Designing a nanobody against a Defluviimonas GFA family protein

The target is a GFA family protein from an unclassified Defluviimonas, and the sequence used may be just one domain of it.

Target sequence: MRYEAEVFLHNGYICPCTICQRSTGQPAEITVLIRAGTLRYLKDEPKYYVSSADGKRGFCGTCRSRIVWQALRPDDDWLTNLTVGTLDRPGEVRVTRHIYADTQLP

The binder is a nanobody with the starting sequence: EVQLVESGGGLVQPGGSLRLSCAASGRTSSLEGMAWFRQAPGQEREFVAGIAIIVGKILYADSVRGRFTNSRDNSKNTLYLQMNSLRAEDTAVYYCAALAPLYFRSLRNRDDYDYWGQGTLVTVSS

Structure prediction before any mutation:
Amino acid sequence: MRYEAEVFLHNGYICPCTICQRSTGQPAEITVLIRAGTLRYLKDEPKYYVSSADGKRGFCGTCRSRIVWQALRPDDDWLTNLTVGTLDRPGEVRVTRHIYADTQLP
Amino acid sequence: EVQLVESGGGLVQPGGSLRLSCAASGRTSSLEGMAWFRQAPGQEREFVAGIAIIVGKILYADSVRGRFTNSRDNSKNTLYLQMNSLRAEDTAVYYCAALAPLYFRSLRNRDDYDYWGQGTLVTVSS
Repeated sequence: MRYEAEVFLHNGYICPCTICQRSTGQPAEITVLIRAGTLRYLKDEPKYYVSSADGKRGFCGTCRSRIVWQALRPDDDWLTNLTVGTLDRPGEVRVTRHIYADTQLP
Repeated sequence: EVQLVESGGGLVQPGGSLRLSCAASGRTSSLEGMAWFRQAPGQEREFVAGIAIIVGKILYADSVRGRFTNSRDNSKNTLYLQMNSLRAEDTAVYYCAALAPLYFRSLRNRDDYDYWGQGTLVTVSS
């Protein structure tokens, strides 16, 4: 899986919601906001599933890594996030947002 | 905490124009969206226009598209609504709202907004 996008490096998110926990098998998912419309898949495309009323999640069909979260409604397409662990340089992302904190693990 | 202060409301004739301003202050770095809503007497507060601050996406209600322009000055943390070709049906109290999400949020959904201003009255009347 190869892709490119314009990333907002200071808009990293940590989400410990139960969907994020179950979909990753981890205490939380860490993602980064991208500029909508700049995501291009260069090799393979992710497989998607509708994961909630508001969003769909994409994963690599080969390695099963979670790649992307994207809002379902076009009006909300400004909410497109990539998983930080699938970036070439994940250490450049600054996590500045903590959403769904009420379900976070100790 | 974020405070929102609207200004620019008033009385205007049909076909006229007004420009509303909403100044945001406080911990504004957490904001991801700002919007205008309006409420006429006896009606529910309805979406008018919104902006996703980080990415710059702008949305309009169908009833105002082409007549209203939503914009934001990031250096001043100020949201503007330029209202042209005003009609009597645009008469309402206009509210500024801001989104600093603890959860997933939609720009159009009034129940998702965390901060609200006090409102500014726009009256369109002969």

The site spans target strands and loops, mixing aromatic residues such as Tyr13, Trp69 and Trp78 with charged ones such as Asp75, Asp76 and Arg97. The nanobody meets it with all three CDR loops. Residues are numbered sequentially along each chain, not by an antibody scheme. All structures and binding effects here are computed, not measured. Each design is made from the baseline, the best design so far, and compared with it.

1. Does Ile54Trp cost us anything in binding to the target? Prediction: Yes, it weakens binding. In CDR2, Ile54 rests against target Phe8, Asn11 and Leu33. With tryptophan there, the complex cannot be modelled reliably, so the large ring may be too much for the space. Ile54 stays.

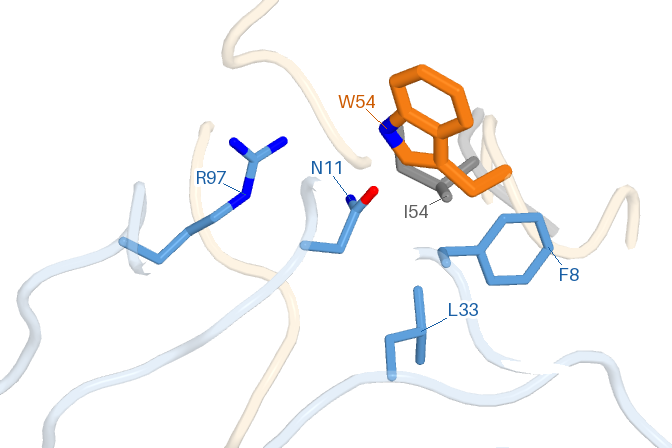
Ile54Trp near target Phe8, Asn11 and Leu33, with the old side chain gray, the new one orange and target residues blue. Only one of the repeated predictions is pictured each time, with dashes for its possible hydrogen bonds; the text follows the consensus of the predictions, so the two can differ.

2. What verdict would you give Ile54Val/Lys57Arg? Prediction: Very unfavourable; binding drops sharply. Valine shortens the side chain facing target Phe8 and Leu33. Arginine replaces a CDR2 lysine that forms a salt bridge with target Asp77, hydrogen-bonds to the Pro74 backbone and touches Asp75 and Trp78. Both swaps look conservative, but no dependable pose emerges and neither can be singled out. Both are dropped.

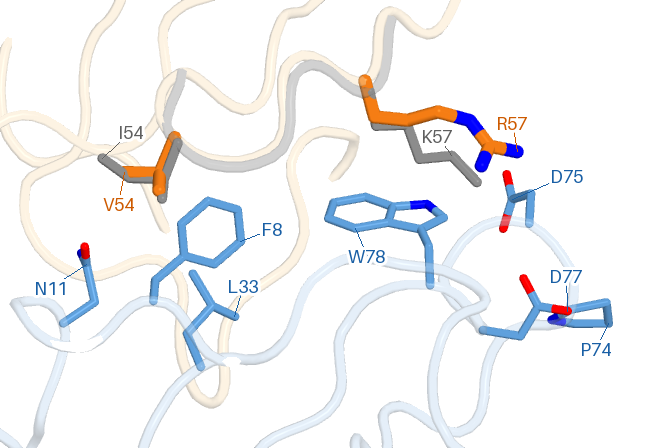
Ile54Val/Lys57Arg with target Phe8, Leu33, Asp75, Asp77 and Trp78.

3. Is the Tyr103Trp/Phe104Leu variant the better binder here? Prediction: Yes, it is better. In CDR3, Tyr103 lies against target Tyr100 and hydrogen-bonds to target Asp102. The pose shifts, and Trp103 settles among target Tyr13, Cys15, Glu29, Thr31, Trp69, Asn81 and Ile99. Leu104 keeps the phenylalanine's contact with target Trp69 and meets Cys15, but leaves Asp54, Asp76 and Leu79. Binder Leu59 and Leu102 also reach target Trp78, while Ser29 and Lys57 of the binder lose hydrogen bonds. The broad tryptophan contact is a plausible cause, though the gain belongs to the pair. This becomes the baseline.

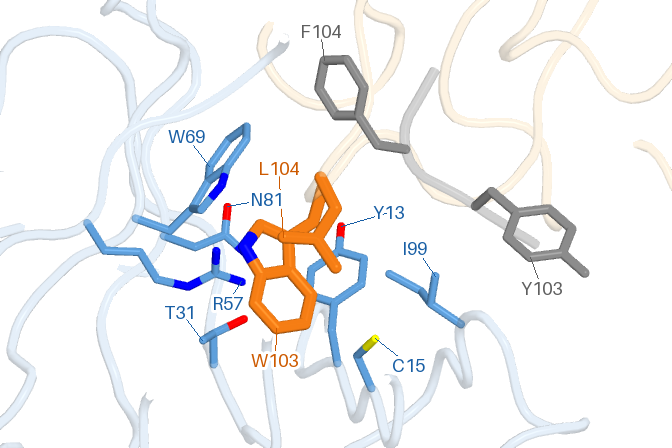
Tyr103Trp/Phe104Leu with target Tyr13, Cys15, Thr31, Trp69 and Ile99.

4. Is the Leu104Gln variant a stronger binder than the baseline? Prediction: Yes, it is stronger. Leucine touches target Cys15, Trp69 and Tyr100. Glutamine keeps only Trp69 of these, but adds a hydrogen bond to target Arg57. Its amide seems to suit a spot with both an aromatic ring and a polar partner. Gln104 is carried forward.

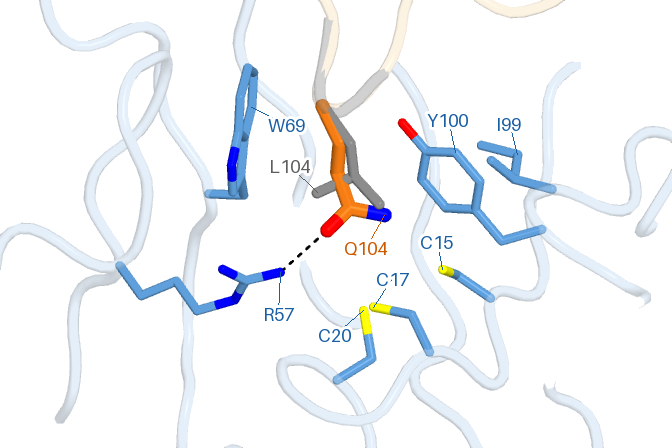
Leu104Gln with target Cys15, Arg57, Trp69 and Tyr100.

5. Does Gln104Thr come at a cost in binding? Prediction: Yes, a large one. No trustworthy pose is found. Threonine is polar too, but it is short and branches next to the backbone, so it probably cannot reach target Arg57 while lying against Trp69 as glutamine does. Gln104 stays.

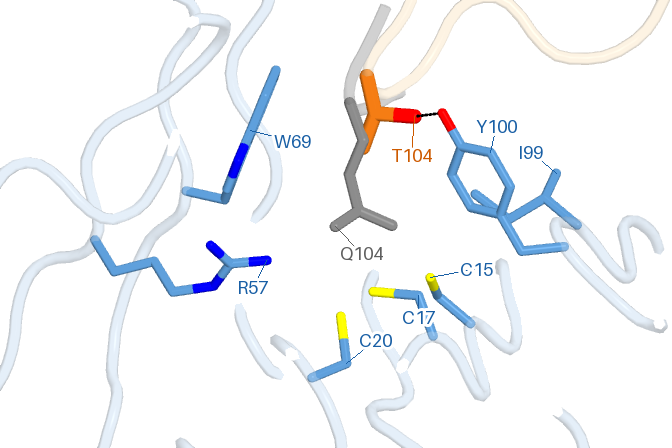
Gln104Thr near target Arg57 and Trp69.

6. How would you judge Glu32Asp for binding the target? Prediction: Neutral; binding is about level. In CDR1, Glu32 touches and hydrogen-bonds to target Tyr13 and forms a salt bridge with Arg97. Aspartate does the same, suggesting that the carboxylate matters more than its exact reach. The baseline keeps Glu32.

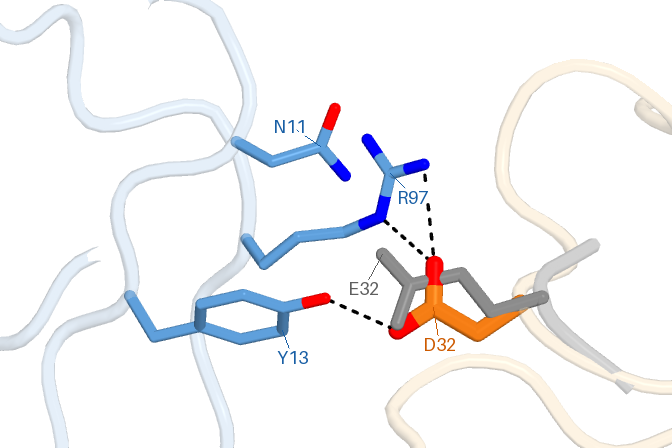
Glu32Asp with target Asn11, Tyr13 and Arg97.

7. Is Leu102Ile/Arg108Asn the better binder here? Prediction: No, it is worse. In CDR3, Ile102 keeps leucine's contacts with target Trp78 and Leu79 and adds Leu33. Asn108 replaces a salt bridge to target Asp76 with hydrogen bonds to Arg73 and Asp75, also removing a positive charge from beside Arg73. Binder Leu59 moves from target Trp78 to Asp75. Losing the salt bridge may outweigh the gains, but the two mutations are not separated. Neither is kept.

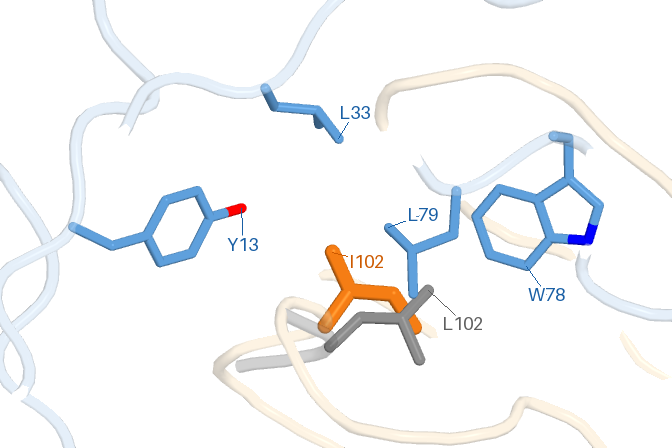
Leu102Ile with target Leu33, Trp78 and Leu79.

8. Does the Leu107Tyr variant bind more strongly than the baseline? Prediction: No, it is far weaker. Both side chains at this CDR3 position lie against target Trp78, and the binder even gains contacts elsewhere, including a salt bridge from its Arg108 to target Asp75. The contacts do not explain the loss. Leu107 stays.

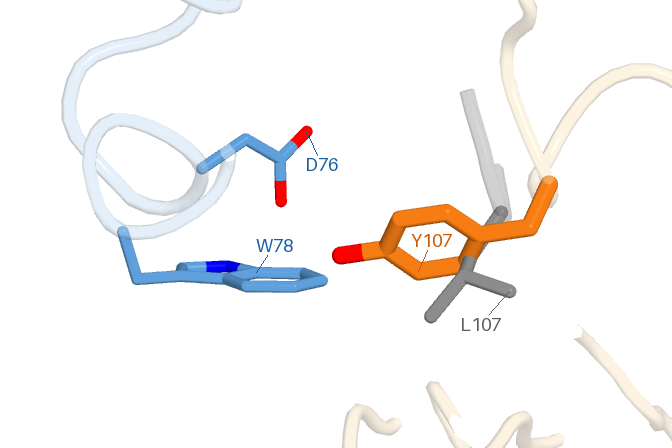
Leu107Tyr beside target Asp76 and Trp78.

9. Does Gln104Tyr cost us any binding? Prediction: Yes, a great deal. Tyrosine touches target Asp54, Trp69 and Tyr100 but lacks the hydrogen bond to Arg57. The pose shifts, parting binder Leu102 from target Leu79 and binder Trp103 from target Cys15. The ring appears to fit only by displacing its CDR3 neighbours. The baseline is unchanged.

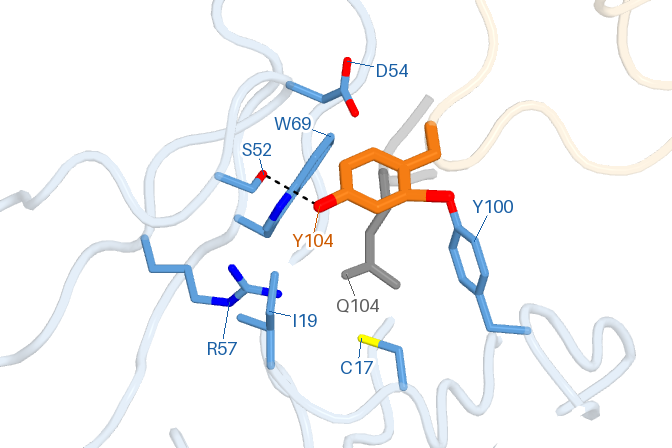
Gln104Tyr with target Asp54, Arg57, Trp69 and Tyr100.

10. What verdict would you give Pro101Ile? Prediction: Favourable; binding goes up. This CDR3 proline touches only target Ile99, whereas isoleucine also reaches Tyr13 and Arg97. Binder Glu32 gains close contact with target Arg97 too. The branched hydrophobic side chain probably covers surface that proline leaves open. Ile101 joins the baseline.

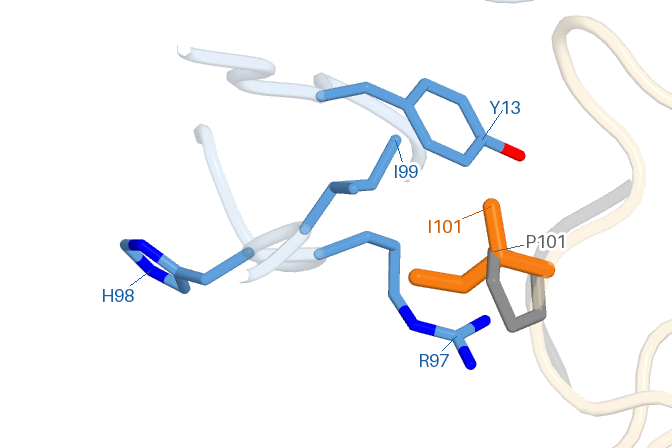
Pro101Ile with target Tyr13, Arg97 and Ile99.

11. Is the Gln104Gly variant the better binder here? Prediction: No, it is worse. Glycine only grazes target Asp54 and Trp69 and has no side chain to offer Arg57. The loss is milder than with threonine or tyrosine, hinting that an empty space is tolerated better than an ill-fitting group. Gln104 stays.

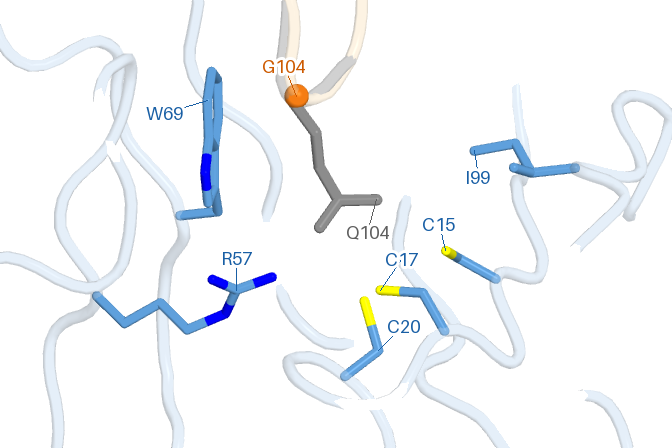
Gln104Gly near target Arg57 and Trp69.

12. Is the Glu32Phe variant a stronger binder than the baseline? Prediction: No, it is much weaker. The model finds no convincing placement. Phenylalanine can make neither the hydrogen bond to target Tyr13 nor the salt bridge to Arg97. Since aspartate is tolerated, the missing acid is a likely cause, perhaps along with the added bulk. Glu32 stays.

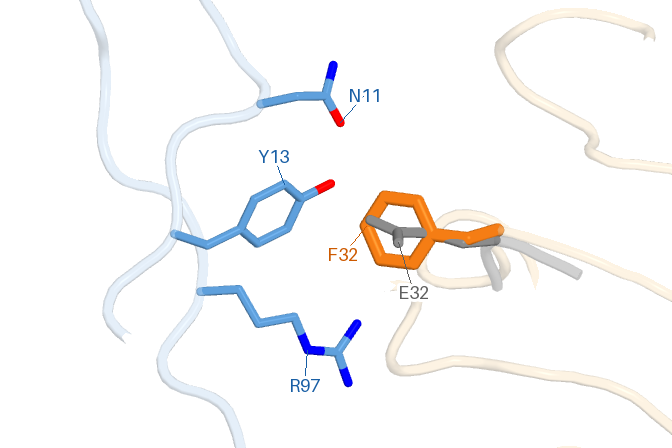
Glu32Phe near target Tyr13 and Arg97.

13. Does Ala100Leu cost us anything at the interface? Prediction: No, binding roughly holds. This CDR3 residue hydrogen-bonds to target Arg97 through its backbone, which leucine does equally well. The larger side chain finds no new partner, so it apparently adds little. The baseline keeps Ala100.

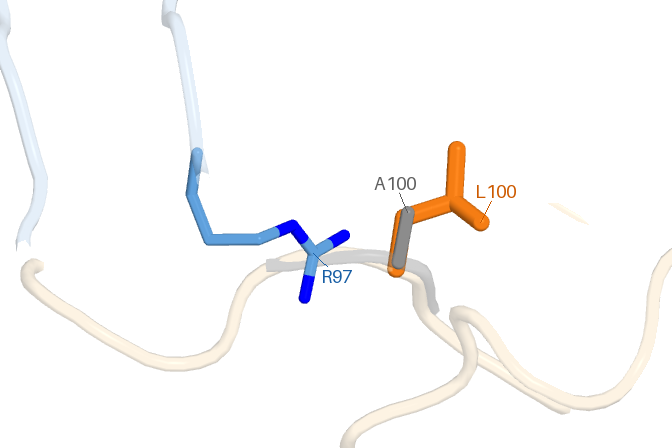
Ala100Leu beside target Arg97.

14. How would you judge Ser30Met/Leu102Phe? Prediction: Very unfavourable; binding falls steeply. In CDR1, Met30 touches target Arg97 but loses serine's backbone hydrogen bond to it. Phe102 still meets target Trp78 and Leu79. Despite some gains elsewhere, binder Leu59 and Leu107 both leave target Trp78, and binder Val55 leaves target Leu33. The ring may crowd this hydrophobic cluster, though the methionine could share the blame. Both are dropped.

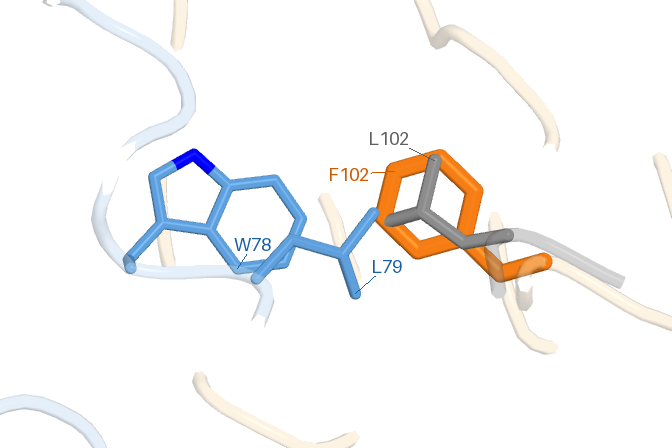
Leu102Phe with target Trp78 and Leu79.

15. Is the Ser30Glu variant the better binder here? Prediction: No, it is comparable. An acid near target Arg97 might seem attractive, but no salt bridge forms. Glutamate simply keeps serine's backbone hydrogen bond to that arginine, which fits the unchanged result. Ser30 stays.

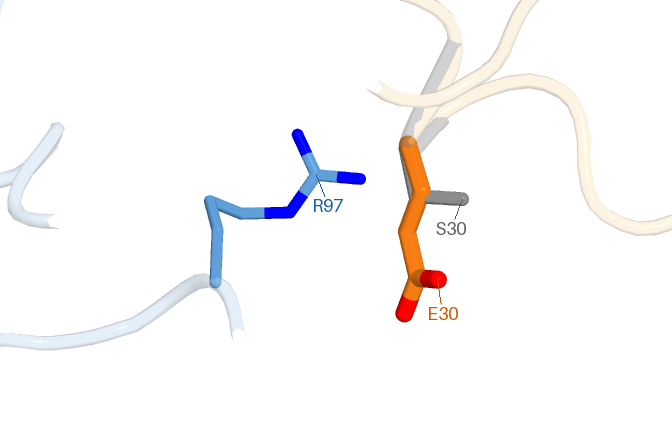
Ser30Glu beside target Arg97.

16. Does the Trp103Asn variant bind more strongly than the baseline? Prediction: No, it is far weaker. Asparagine hydrogen-bonds to target Thr31 and Asn81 and still touches Tyr13 and Ile99, but gives up Cys15, Glu29 and Trp69. Binder Leu102 also loses target Trp78. New hydrogen bonds seem a poor substitute for the broad surface of the indole ring. Trp103 stays.

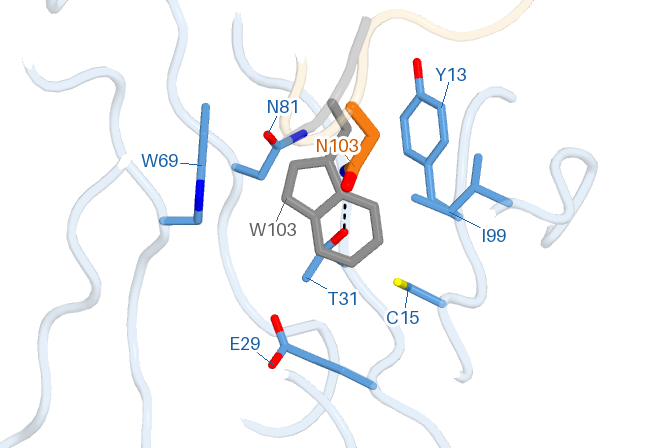
Trp103Asn with target Tyr13, Thr31, Trp69, Asn81 and Ile99.

17. Does Ile101Phe/Ser106Glu cost us any binding? Prediction: Yes, binding declines. Phe101 keeps target Ile99 and finds Tyr100, but abandons Tyr13 and Arg97. Further along CDR3, Ser106 only brushes target Asp54 and Asp76, and glutamate brings a negative charge close to Asp76. Binder Leu107 also loses target Trp78. Poorer fit, charge repulsion or both could be responsible. Neither mutation is kept.

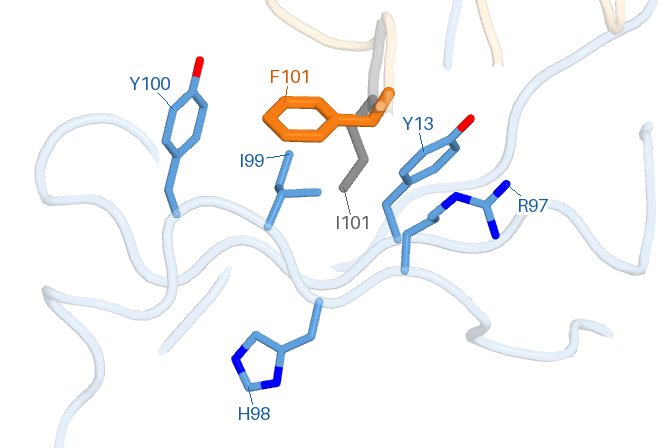
Ile101Phe with target Tyr13, Arg97, Ile99 and Tyr100.

18. What verdict would you give Trp103Lys? Prediction: Very unfavourable; binding goes down sharply. Of tryptophan's partners, lysine keeps only target Trp69 and Ile99. It adds a backbone hydrogen bond to target Tyr100 but no salt bridge to Glu29, and binder Gln104 loses its bond to target Arg57. A slender charged chain, like the small amide before it, apparently cannot fill the ring's place. The baseline stands.

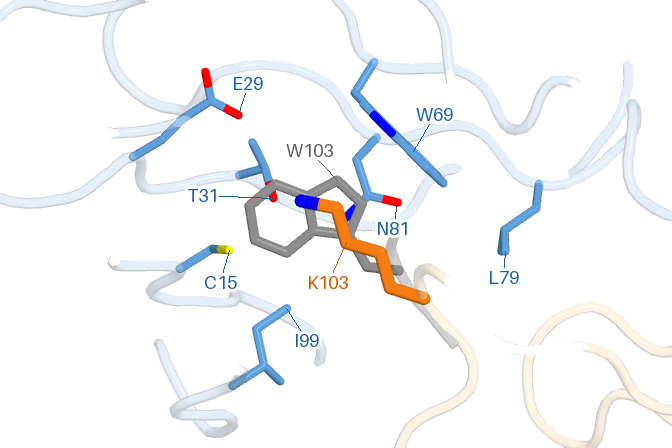
Trp103Lys with target Cys15, Glu29, Thr31, Trp69 and Ile99.

The best overall is design 10, which carries Pro101Ile/Tyr103Trp/Phe104Gln relative to the start. It is predicted to bind far better than the starting nanobody, and its interface is modelled with confidence.

Final sequence: EVQLVESGGGLVQPGGSLRLSCAASGRTSSLEGMAWFRQAPGQEREFVAGIAIIVGKILYADSVRGRFTNSRDNSKNTLYLQMNSLRAEDTAVYYCAALAILWQRSLRNRDDYDYWGQGTLVTVSS

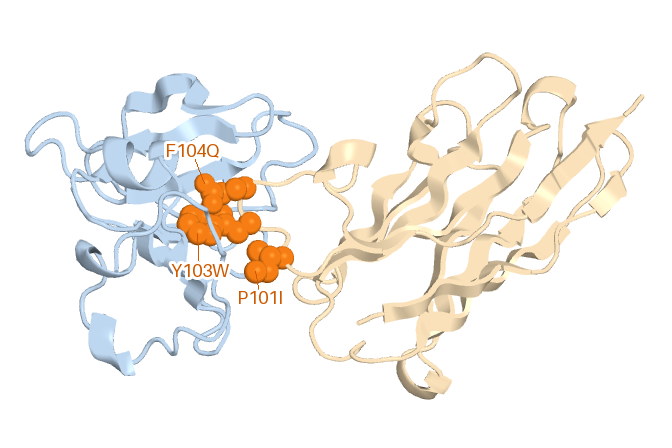
The whole final complex, with the target pale blue, the binder pale orange and the side chains that differ from the start as orange spheres.

What does this target want from a binder? The predictions favour a CDR3 built around tryptophan at 103, spread across the target surface that includes Tyr13, Cys15, Trp69 and Ile99. Beside it they favour isoleucine at 101, reaching target Tyr13, Arg97 and Ile99, and glutamine at 104, lying against target Trp69 and hydrogen-bonding to Arg57. In CDR1 they favour an acid at 32, either glutamate or aspartate, for target Tyr13 and Arg97. Binder positions 30 and 100 act through the backbone and tolerate glutamate and leucine respectively, without gain.

Around target Phe8, Leu33, Trp78 and Leu79, the predictions favour keeping the binder's aliphatic Ile54, Val55, Leu59, Leu102 and Leu107. Binder Lys57 and Arg108 are also best retained, although each is changed only as part of a pair. The predictions argue against tryptophan at 54, tyrosine at 107, phenylalanine at 32, asparagine or lysine at 103, and threonine, tyrosine or glycine at 104. With less certainty, because the evidence comes from paired mutations, they also discourage phenylalanine at 101 or 102 and an acid at 106, next to target Asp76.